The target is a DRBM domain-containing protein from Armillaria.

Target sequence: MPSNRGTVELNNYLQSKGMLASLSWIESISGPRYGPTWTCICKIDGQVRGIGTGAQKHVARDVAASQALNTLIERHQ

Starting nanobody, numbered sequentially rather than by an antibody scheme: QVQLVESGGGLVQVGGSLRLSCVVSGSTFAGQLIGWYRQAPGKRREMVADIFNPAIIFYAGSVKGRFTISRDNAKKTSYLQMNNVKPEDTGVYYCRLLAGREYWGQGTQVTVSS

Backbone model:
């Protein structure tokens, strides 16, 4: 069974640590008018912890969230 | 092996300028977030600036308008131009690379004197 992607896992982790309220997103679109790129940035406690790009917003968000989660897990080790 | 090496720290007078450099080796650099953080004695490390590309740059409110972050992808280097420095800018400045994992440099001391 495939796990849901980084956004769900990040939210679950932050909720388990009482940190969900510290999560915020910055989303923007750029590049050629025809075929633009989404950039999604994940901030936790005011610090950028993940950034992702893609043709679809949800893909960019999941990449950013996975990166953020990896940094949080490493810090608590 | 990823290494981040800061340089350019030192003593600077209030109102003066200083430029910090961070050279990254052992990792891809283009397309990764690079930033600068600082820590004064007895305080938590705080974000100063982060840059993804020229259109996506973040600054702490306390340094906006005075500091400029930049990067040279060919040299795998980030710069922090510190202008109009204030005593509260004193601290150890660390660069941070966000490249799947979080990587930190050893830090460079900046001391602002009157």
């Amino acid at each position: 069974m495939p796990s849901n992607r980084g956004t769900v896992e990040l939210n679950n982790y932050l909720q388990s640590k009482g940190m969900l309220a510290s999560l915020s997103w910055i989303e923007s679109i750029s590049g050629p008018r025809y075929g633009p790129t989404w950039t999604c940035i994940c901030k936790i406690d005011g610090q950028v912890r993940g950034i992702g790009t893609g043709a679809q917003k949800h893909v960019a968000r999941d990449v950013a969230a996975s990166q953020a989660l990896n940094t949080l897990i490493e810090r608590h080790q | 092996q990823v290494q981040l090496v800061e340089s350019g720290g030192g003593l600077v007078q209030v109102g003066g300028s200083l430029r910090l450099s961070c050279v990254v080796s052992g990792s891809t650099f283009a397309g990764q977030l690079i930033g600068w953080y600082r820590q004064a004695p007895g305080k938590r490390r705080e974000m100063v600036a982060d840059i993804f590309n020229p259109a996506i740059i973040f600054y702490a409110g306390s340094v906006k308008g005075r500091f400029t972050i930049s990067r040279d992808n060919a040299k795998k280097t980030s710069y922090l131009q510190m202008n109009n420095v204030k005593p509260e800018d004193t601290g150890v400045y660390y660069c941070r690379l966000l490249a799947g994992r979080e990587y930190w440099g050893q830090g460079t001391q900046v001391t602002v004197s009157s």

All structures and binding effects described here are inferred by computation, not observed in experiments.

## Mutant 1: Ala30Ser

With Ala30Ser, the binder is expected to bind about as tightly as the starting design. Neither side chain at this CDR1 position keeps a lasting contact with the target, so the added hydroxyl probably has nothing to engage. The starting sequence remains the working design.

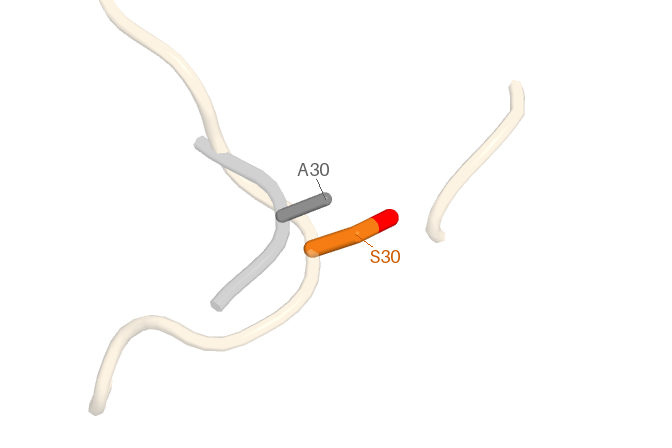
Ala30Ser, with no target residue near enough to draw; close-ups show the old side chain in gray, the new one in orange and target residues in blue. Each close-up shows one of several predicted models, with close polar atoms joined by dashes; the text follows the consensus of the predictions, so the two can differ.

## Mutant 2: Phe58Leu

The Phe58Leu mutant is likely to bind about as well as the working design. In CDR2, Phe58 rests on a hydrophobic patch formed by target Ile26, Ile41 and Val48. The smaller leucine loses Val48 but still covers the isoleucines, which suggests that an aromatic ring is dispensable here. The mutation is not kept.

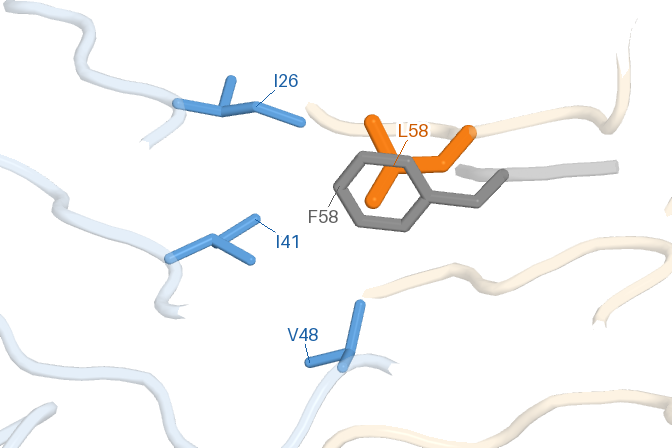
Phe58Leu with target Ile26, Ile41 and Val48.

## Mutant 3: Phe52Tyr and Phe58Leu

The predicted outcome of Phe52Tyr with Phe58Leu is no real change in binding. Tyr52 in CDR2 lies against target Ile51 as phenylalanine does, so its hydroxyl seems tolerated, and Leu58 again loses target Val48. Elsewhere, binder Arg44 gains a salt bridge to target Asp45, while binder Glu102 loses its bridge to target Arg75. The working design is unchanged.

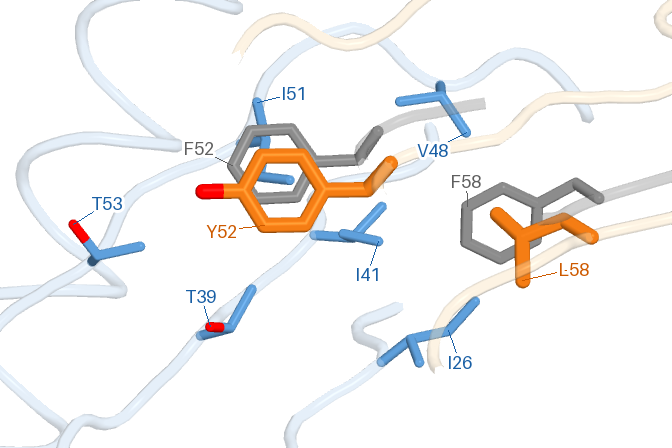
Phe52Tyr and Phe58Leu with target Ile26, Thr39, Ile41, Val48, Ile51 and Thr53.

## Mutant 4: Leu33Gln

With Leu33Gln, the binder is expected to bind far less tightly. Leu33 in CDR1 sits against target Val48, whereas the mutant cannot be placed reliably on the target. A likely reason is that burying a polar amide against a hydrophobic surface costs hydrogen bonds to water without replacing them. Leu33 stays.

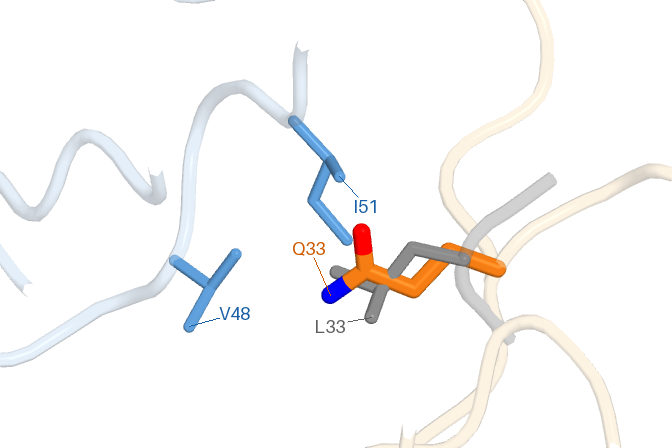
Leu33Gln with target Val48 and Ile51.

## Mutant 5: Gly100Lys

The Gly100Lys mutant is predicted to bind more avidly than the working design. Gly100 in CDR3 only grazes target Gln67 and Asn70, and lysine merely brushes Asn70. However, neighboring binder Ala99 gains a backbone hydrogen bond to target Gln67, while binder Glu102 loses its salt bridge to target Arg75. Replacing a flexible glycine may settle the loop into a more useful shape. Gly100Lys joins the working design.

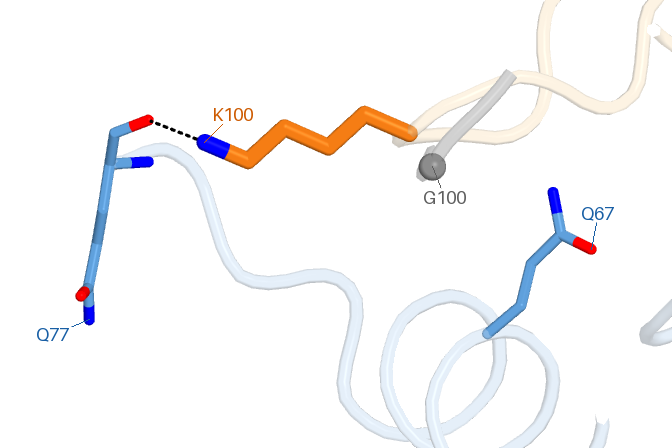
Gly100Lys with target Gln67 and Gln77.

## Mutant 6: Ile56Val and Arg96Tyr

The computed outcome of Ile56Val with Arg96Tyr is a loss of binding. Ile56 in CDR2 leans on target Thr39 and Ile41, which the shorter valine scarcely reaches. Arg96 in CDR3 contacts target Gln47 and hydrogen-bonds to the backbone of target Val48, whereas tyrosine only skims this stretch. These losses may outweigh any relief from removing a positive charge near target Arg49. The mutations' effects cannot be separated, and neither is kept.

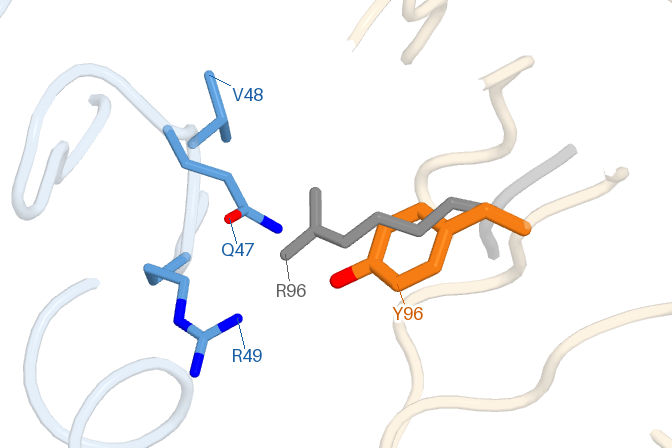
Arg96Tyr with target Gln47, Val48 and Arg49.

## Mutant 7: Leu33Gly and Leu98Pro

With Leu33Gly and Leu98Pro, the binder is expected to bind much less tightly. In the working design, Leu33 covers target Val48 and Ile51, and Leu98 in CDR3 lies along target Val48, Arg49 and Gln67. No dependable complex emerges for the mutant. Glycine removes a hydrophobic side chain and proline restricts the backbone, so either could be responsible. Both leucines stay.

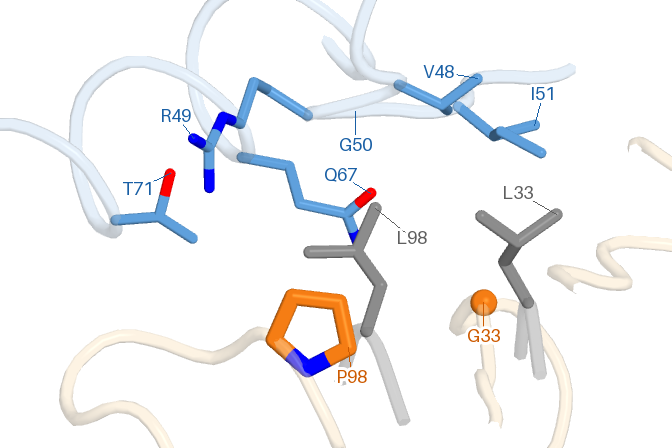
Leu33Gly and Leu98Pro with target Val48, Arg49, Gly50, Ile51, Gln67 and Thr71.

## Mutant 8: Leu33Arg and Arg96Ala

The mutant carrying Leu33Arg and Arg96Ala is predicted to bind far less avidly than the working design. Its position on the target is uncertain. Arginine would bring a charge to target Val48 and Ile51, where Leu33 sits, and alanine cannot replace Arg96's hydrogen bond to the target backbone. Both changes plausibly hurt, and neither is carried forward.

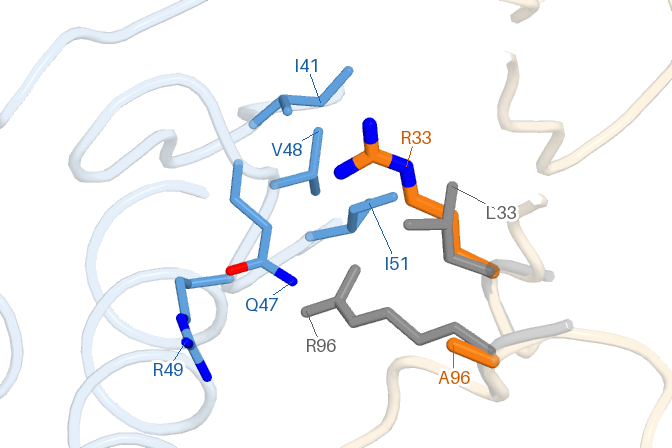
Leu33Arg and Arg96Ala laid onto the earlier design's pose, with target Ile41, Gln47, Val48, Arg49 and Ile51.

## Mutant 9: Phe58Val and Glu102Leu

The modelled outcome of Phe58Val with Glu102Leu is a gain in binding. Val58 keeps target Ile26 and Val48 but gives up Ile41. In CDR3, Leu102 trades glutamate's hydrogen bond to target Gln47 and salt bridge to target Arg49 for contact with target Thr71.

The binder's framework adjusts too: Tyr37 moves its hydrogen bond from target Gln47 to the backbone of target Val48, and binder Arg45 gains a backbone hydrogen bond with target Gln47. Binder Asp50 also meets target Val48. The pair may let the nanobody seat more closely, though neither mutation can be credited alone. Both enter the working design.

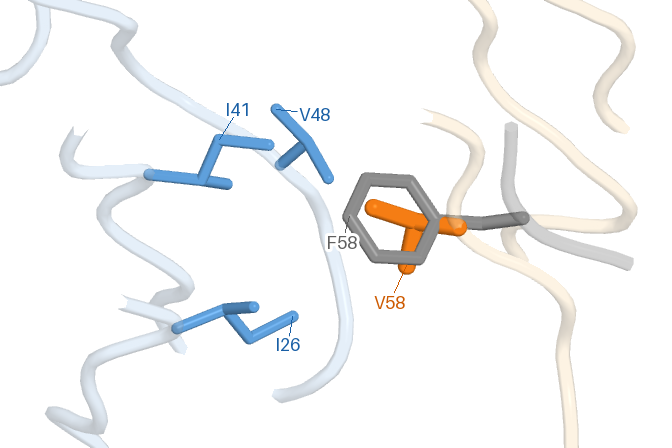
Phe58Val with target Ile26, Ile41 and Val48.

## Mutant 10: Leu98Gln and Ala99Gln

With Leu98Gln and Ala99Gln, binding is expected to be far weaker. Beforehand, Leu98 rests against target Arg49 and Gln67, and Ala99 makes a backbone hydrogen bond to that same glutamine. The mutant has no convincing bound arrangement. Leucine may suit the carbon-rich stems of these target side chains better than an amide does, but added bulk at binder position 99 could also matter. Both mutations are dropped.

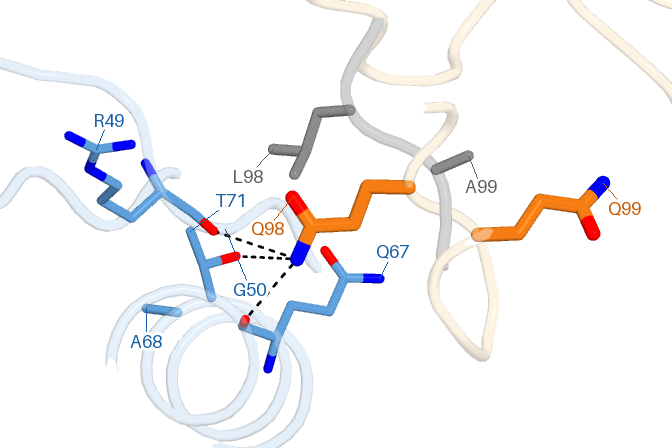
Leu98Gln and Ala99Gln with target Arg49, Gly50, Gln67, Ala68 and Thr71.

## Mutant 11: Gln32Lys and Asn53Thr

The mutant with Gln32Lys and Asn53Thr is predicted to bind more avidly than the working design. Neither position, in CDR1 and CDR2 respectively, engages the target consistently before or after. Adjacent binder Phe52 does gain contact with the target's Thr39 and Thr53, so the effect may come through loop shape, but direct contacts do not explain it. Both mutations are carried forward.

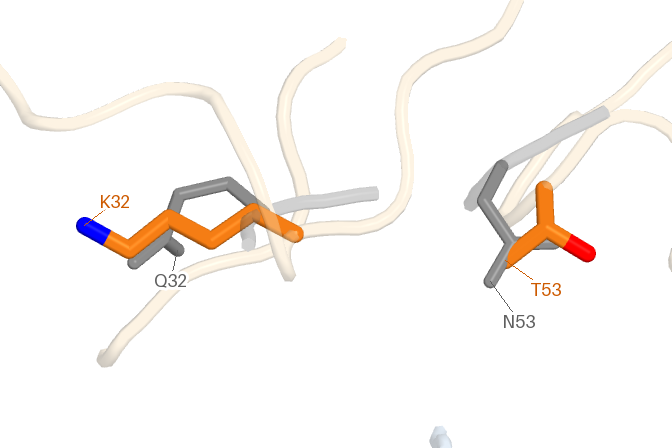
Gln32Lys and Asn53Thr, with no target residue close enough to show.

## Mutant 12: Val58Tyr and Leu98Asn

The predicted outcome of Val58Tyr with Leu98Asn is a large loss of binding. Val58 ordinarily meets target Ile26 and Val48, and Leu98 meets target Arg49, Gly50 and Gln67, but the mutant finds no reliable fit. Earlier designs accommodate a ring at 58, so the short, polar Asn98 is the likelier cause, although it is not tested alone. The working design stands.

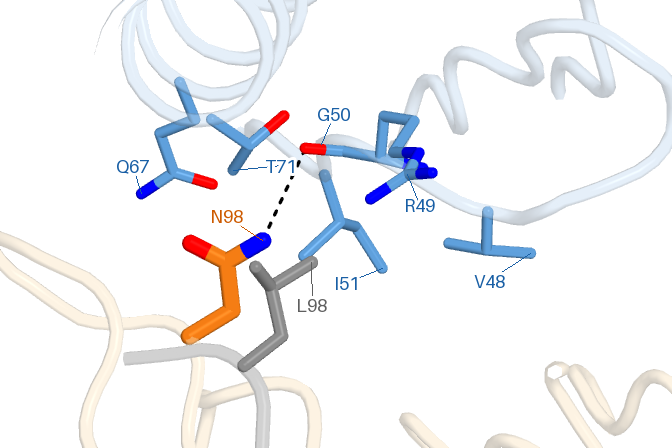
Leu98Asn with target Val48, Arg49, Gly50, Ile51, Gln67 and Thr71.

## Mutant 13: Leu98Glu and Arg101Gln

With Leu98Glu and Arg101Gln, the binder is expected to bind far less tightly. The modelled complex is too uncertain to assign new contacts. Arg101 in CDR3 only brushes target His76 and Gln77 in the working design, so suspicion falls on losing Leu98's fit against target Arg49, Gly50 and Gln67. A nearby target arginine does not necessarily repay the cost of burying a carboxylate. Neither mutation is kept.

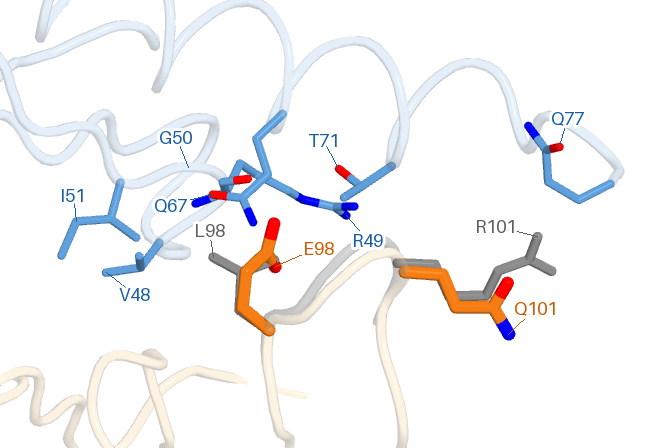
Leu98Glu and Arg101Gln laid onto the earlier design's pose, with target residues including Arg49, Gly50, Gln67 and Gln77.

## Mutant 14: Phe52Gln and Arg101Asp

The mutant with Phe52Gln and Arg101Asp is predicted to bind much less avidly than the working design. Phe52 spans target Thr39, Ile51 and Thr53, while glutamine hardly reaches Ile51. Binder position 101 swaps glancing contact with target His76 and Gln77 for a similarly faint one with Asn70, and binder Leu102 gains target Arg49. Losing the ring seems the stronger explanation, though the charge reversal may contribute. Both mutations are set aside.

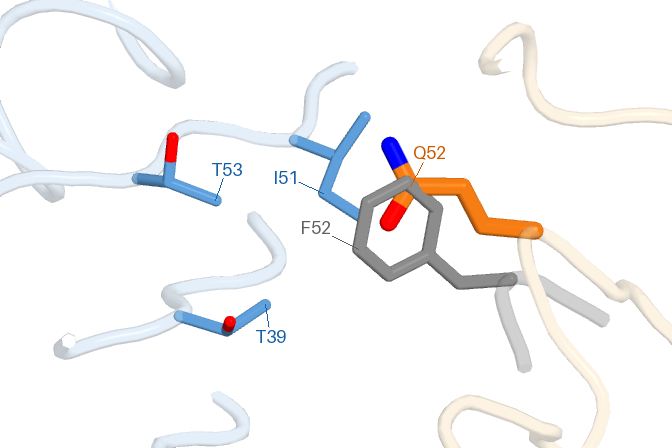
Phe52Gln with target Thr39, Ile51 and Thr53.

## Mutant 15: Val58Phe and Leu102Gln

The computed outcome of Val58Phe with Leu102Gln is a large loss of binding. Phe58 regains target Ile41 alongside Ile26 and Val48, and Gln102 keeps leucine's contact with target Thr71. However, binder Arg45 loses its backbone hydrogen bond with target Gln47, and binder Asp50 leaves target Val48. These contacts arrive with Val58 and Leu102 in mutant 9, supporting the idea that the pair helps seat the binder. Val58 and Leu102 stay.

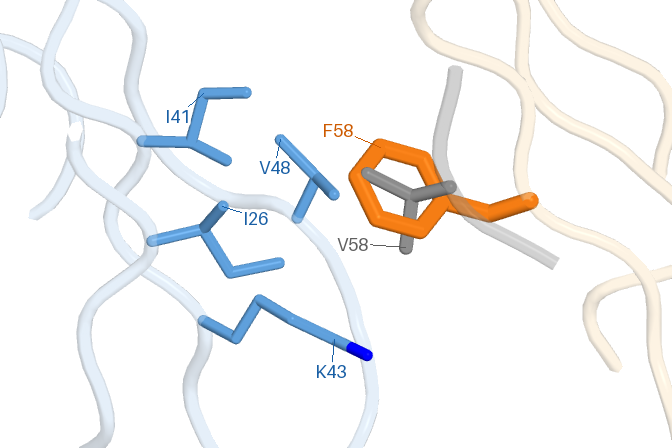
Val58Phe with target Ile26, Ile41, Lys43 and Val48.

## Mutant 16: Leu33Phe and Arg101Tyr

With Leu33Phe and Arg101Tyr, the binder is expected to bind more tightly. Phe33 retains target Val48 and Ile51 and extends to Ile41. Tyr101 lies against target Arg75, whereas arginine only skims the target's C-terminus. Nearby, binder Ile56 shifts from target Thr39 to Ile51, and binder Phe52 releases target Thr39 and Thr53. Target Arg49 gains contact with binder Leu102 but again sits near the like charge of binder Arg96. Broader coverage by either new ring may explain the gain, and both join the working design.

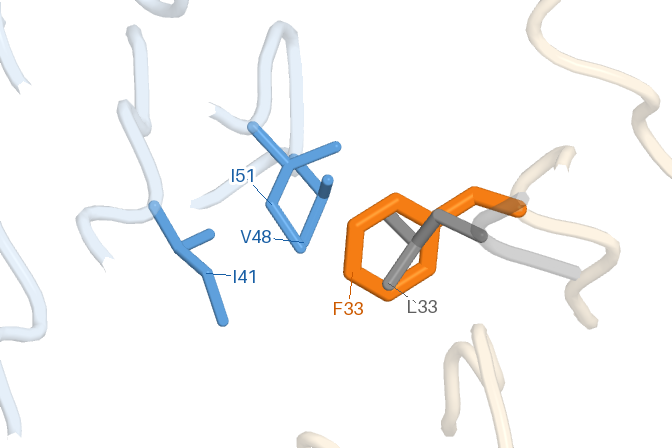
Leu33Phe with target Ile41, Val48 and Ile51.

## Mutant 17: Phe33Asn and Leu98Met

The mutant with Phe33Asn and Leu98Met is predicted to bind far less avidly than the working design. Asn33 keeps target Ile51 but loses Ile41 and Val48, while Met98 adds target Gly50 and Ile51 to Arg49 and Gln67. Binder Ile56 moves from target Ile51 to Ile41, and binder Tyr101 leaves target Arg75. As in mutant 4, polarity at 33 is a plausible cause, leaving methionine's own effect unknown. Neither mutation is kept.

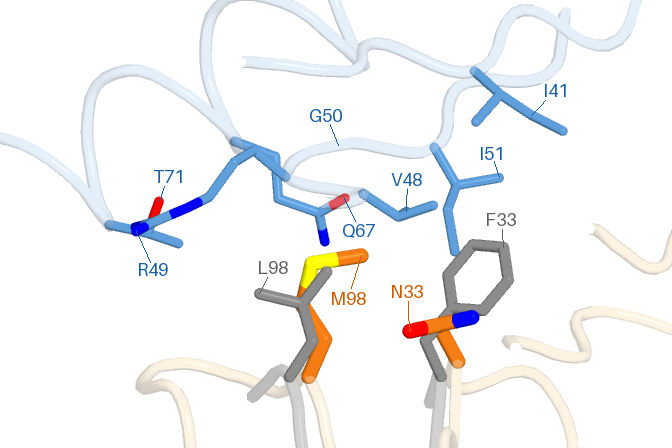
Phe33Asn and Leu98Met with target residues including Ile41, Val48, Arg49, Gly50, Ile51 and Gln67.

## Mutant 18: Leu102Phe

The predicted outcome of Leu102Phe is a loss of binding. Both side chains contact target Arg49 and Thr71, and the close approach of binder Arg96 to target Arg49 even disappears, so the contacts do not explain the result. The larger, rigid ring may simply fit less well. Leu102 stays.

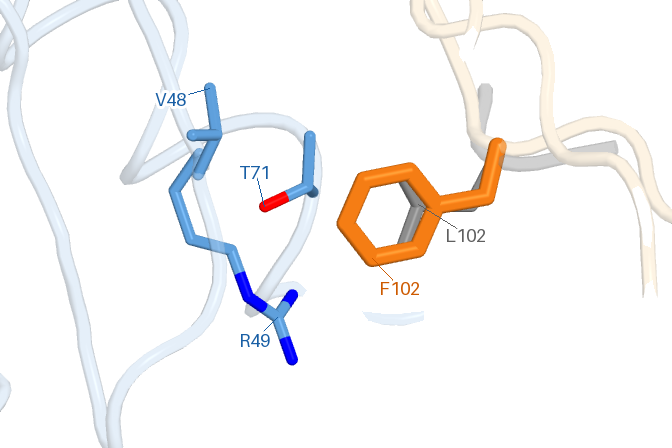
Leu102Phe with target Val48, Arg49 and Thr71.

## The final design

Mutant 16 is the best design overall and is predicted to bind far more tightly than the start. It carries Gln32Lys, Leu33Phe, Asn53Thr, Phe58Val, Gly100Lys, Arg101Tyr and Glu102Leu, and its interface is modelled with confidence.

Final sequence: QVQLVESGGGLVQVGGSLRLSCVVSGSTFAGKFIGWYRQAPGKRREMVADIFTPAIIVYAGSVKGRFTISRDNAKKTSYLQMNNVKPEDTGVYYCRLLAKYLYWGQGTQVTVSS

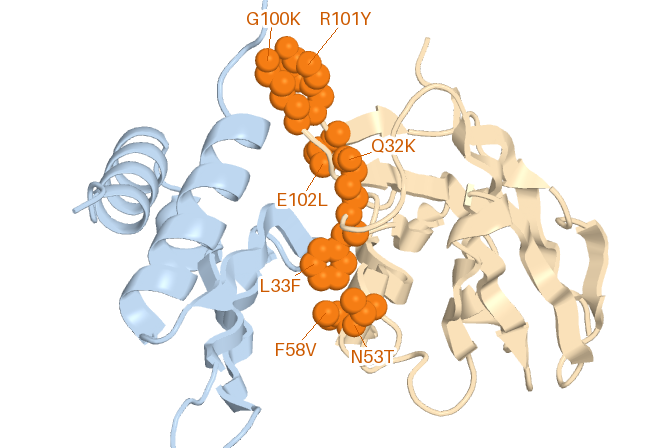
The final complex, with the target in pale blue, the binder in pale orange and side chains that differ from the start as orange spheres.

## What this target wants

The predictions favor hydrophobic cover over target Ile26, Ile41, Val48 and Ile51. The binder supplies it with phenylalanine or leucine at 33, an aromatic ring at 52, isoleucine at 56 and a nonpolar residue at 58, where valine does well when paired with Leu102. Around target Arg49, Gln67, Thr71 and Arg75, they favor binder Leu98, Tyr101 and Leu102, which lie against these polar side chains without pairing charges.

The favored designs also keep hydrogen bonds from binder Tyr37, Arg45 and Arg96 to the target's Gln47–Val48 stretch. Binder Lys100, and Lys32 together with Thr53, appear to help indirectly.

The predictions argue most directly against glutamine at binder position 33 and phenylalanine in place of Leu102. Paired mutations further suggest avoiding other polar residues or glycine at 33, polar residues or proline at 98, and removal of Arg96 or the ring at 52.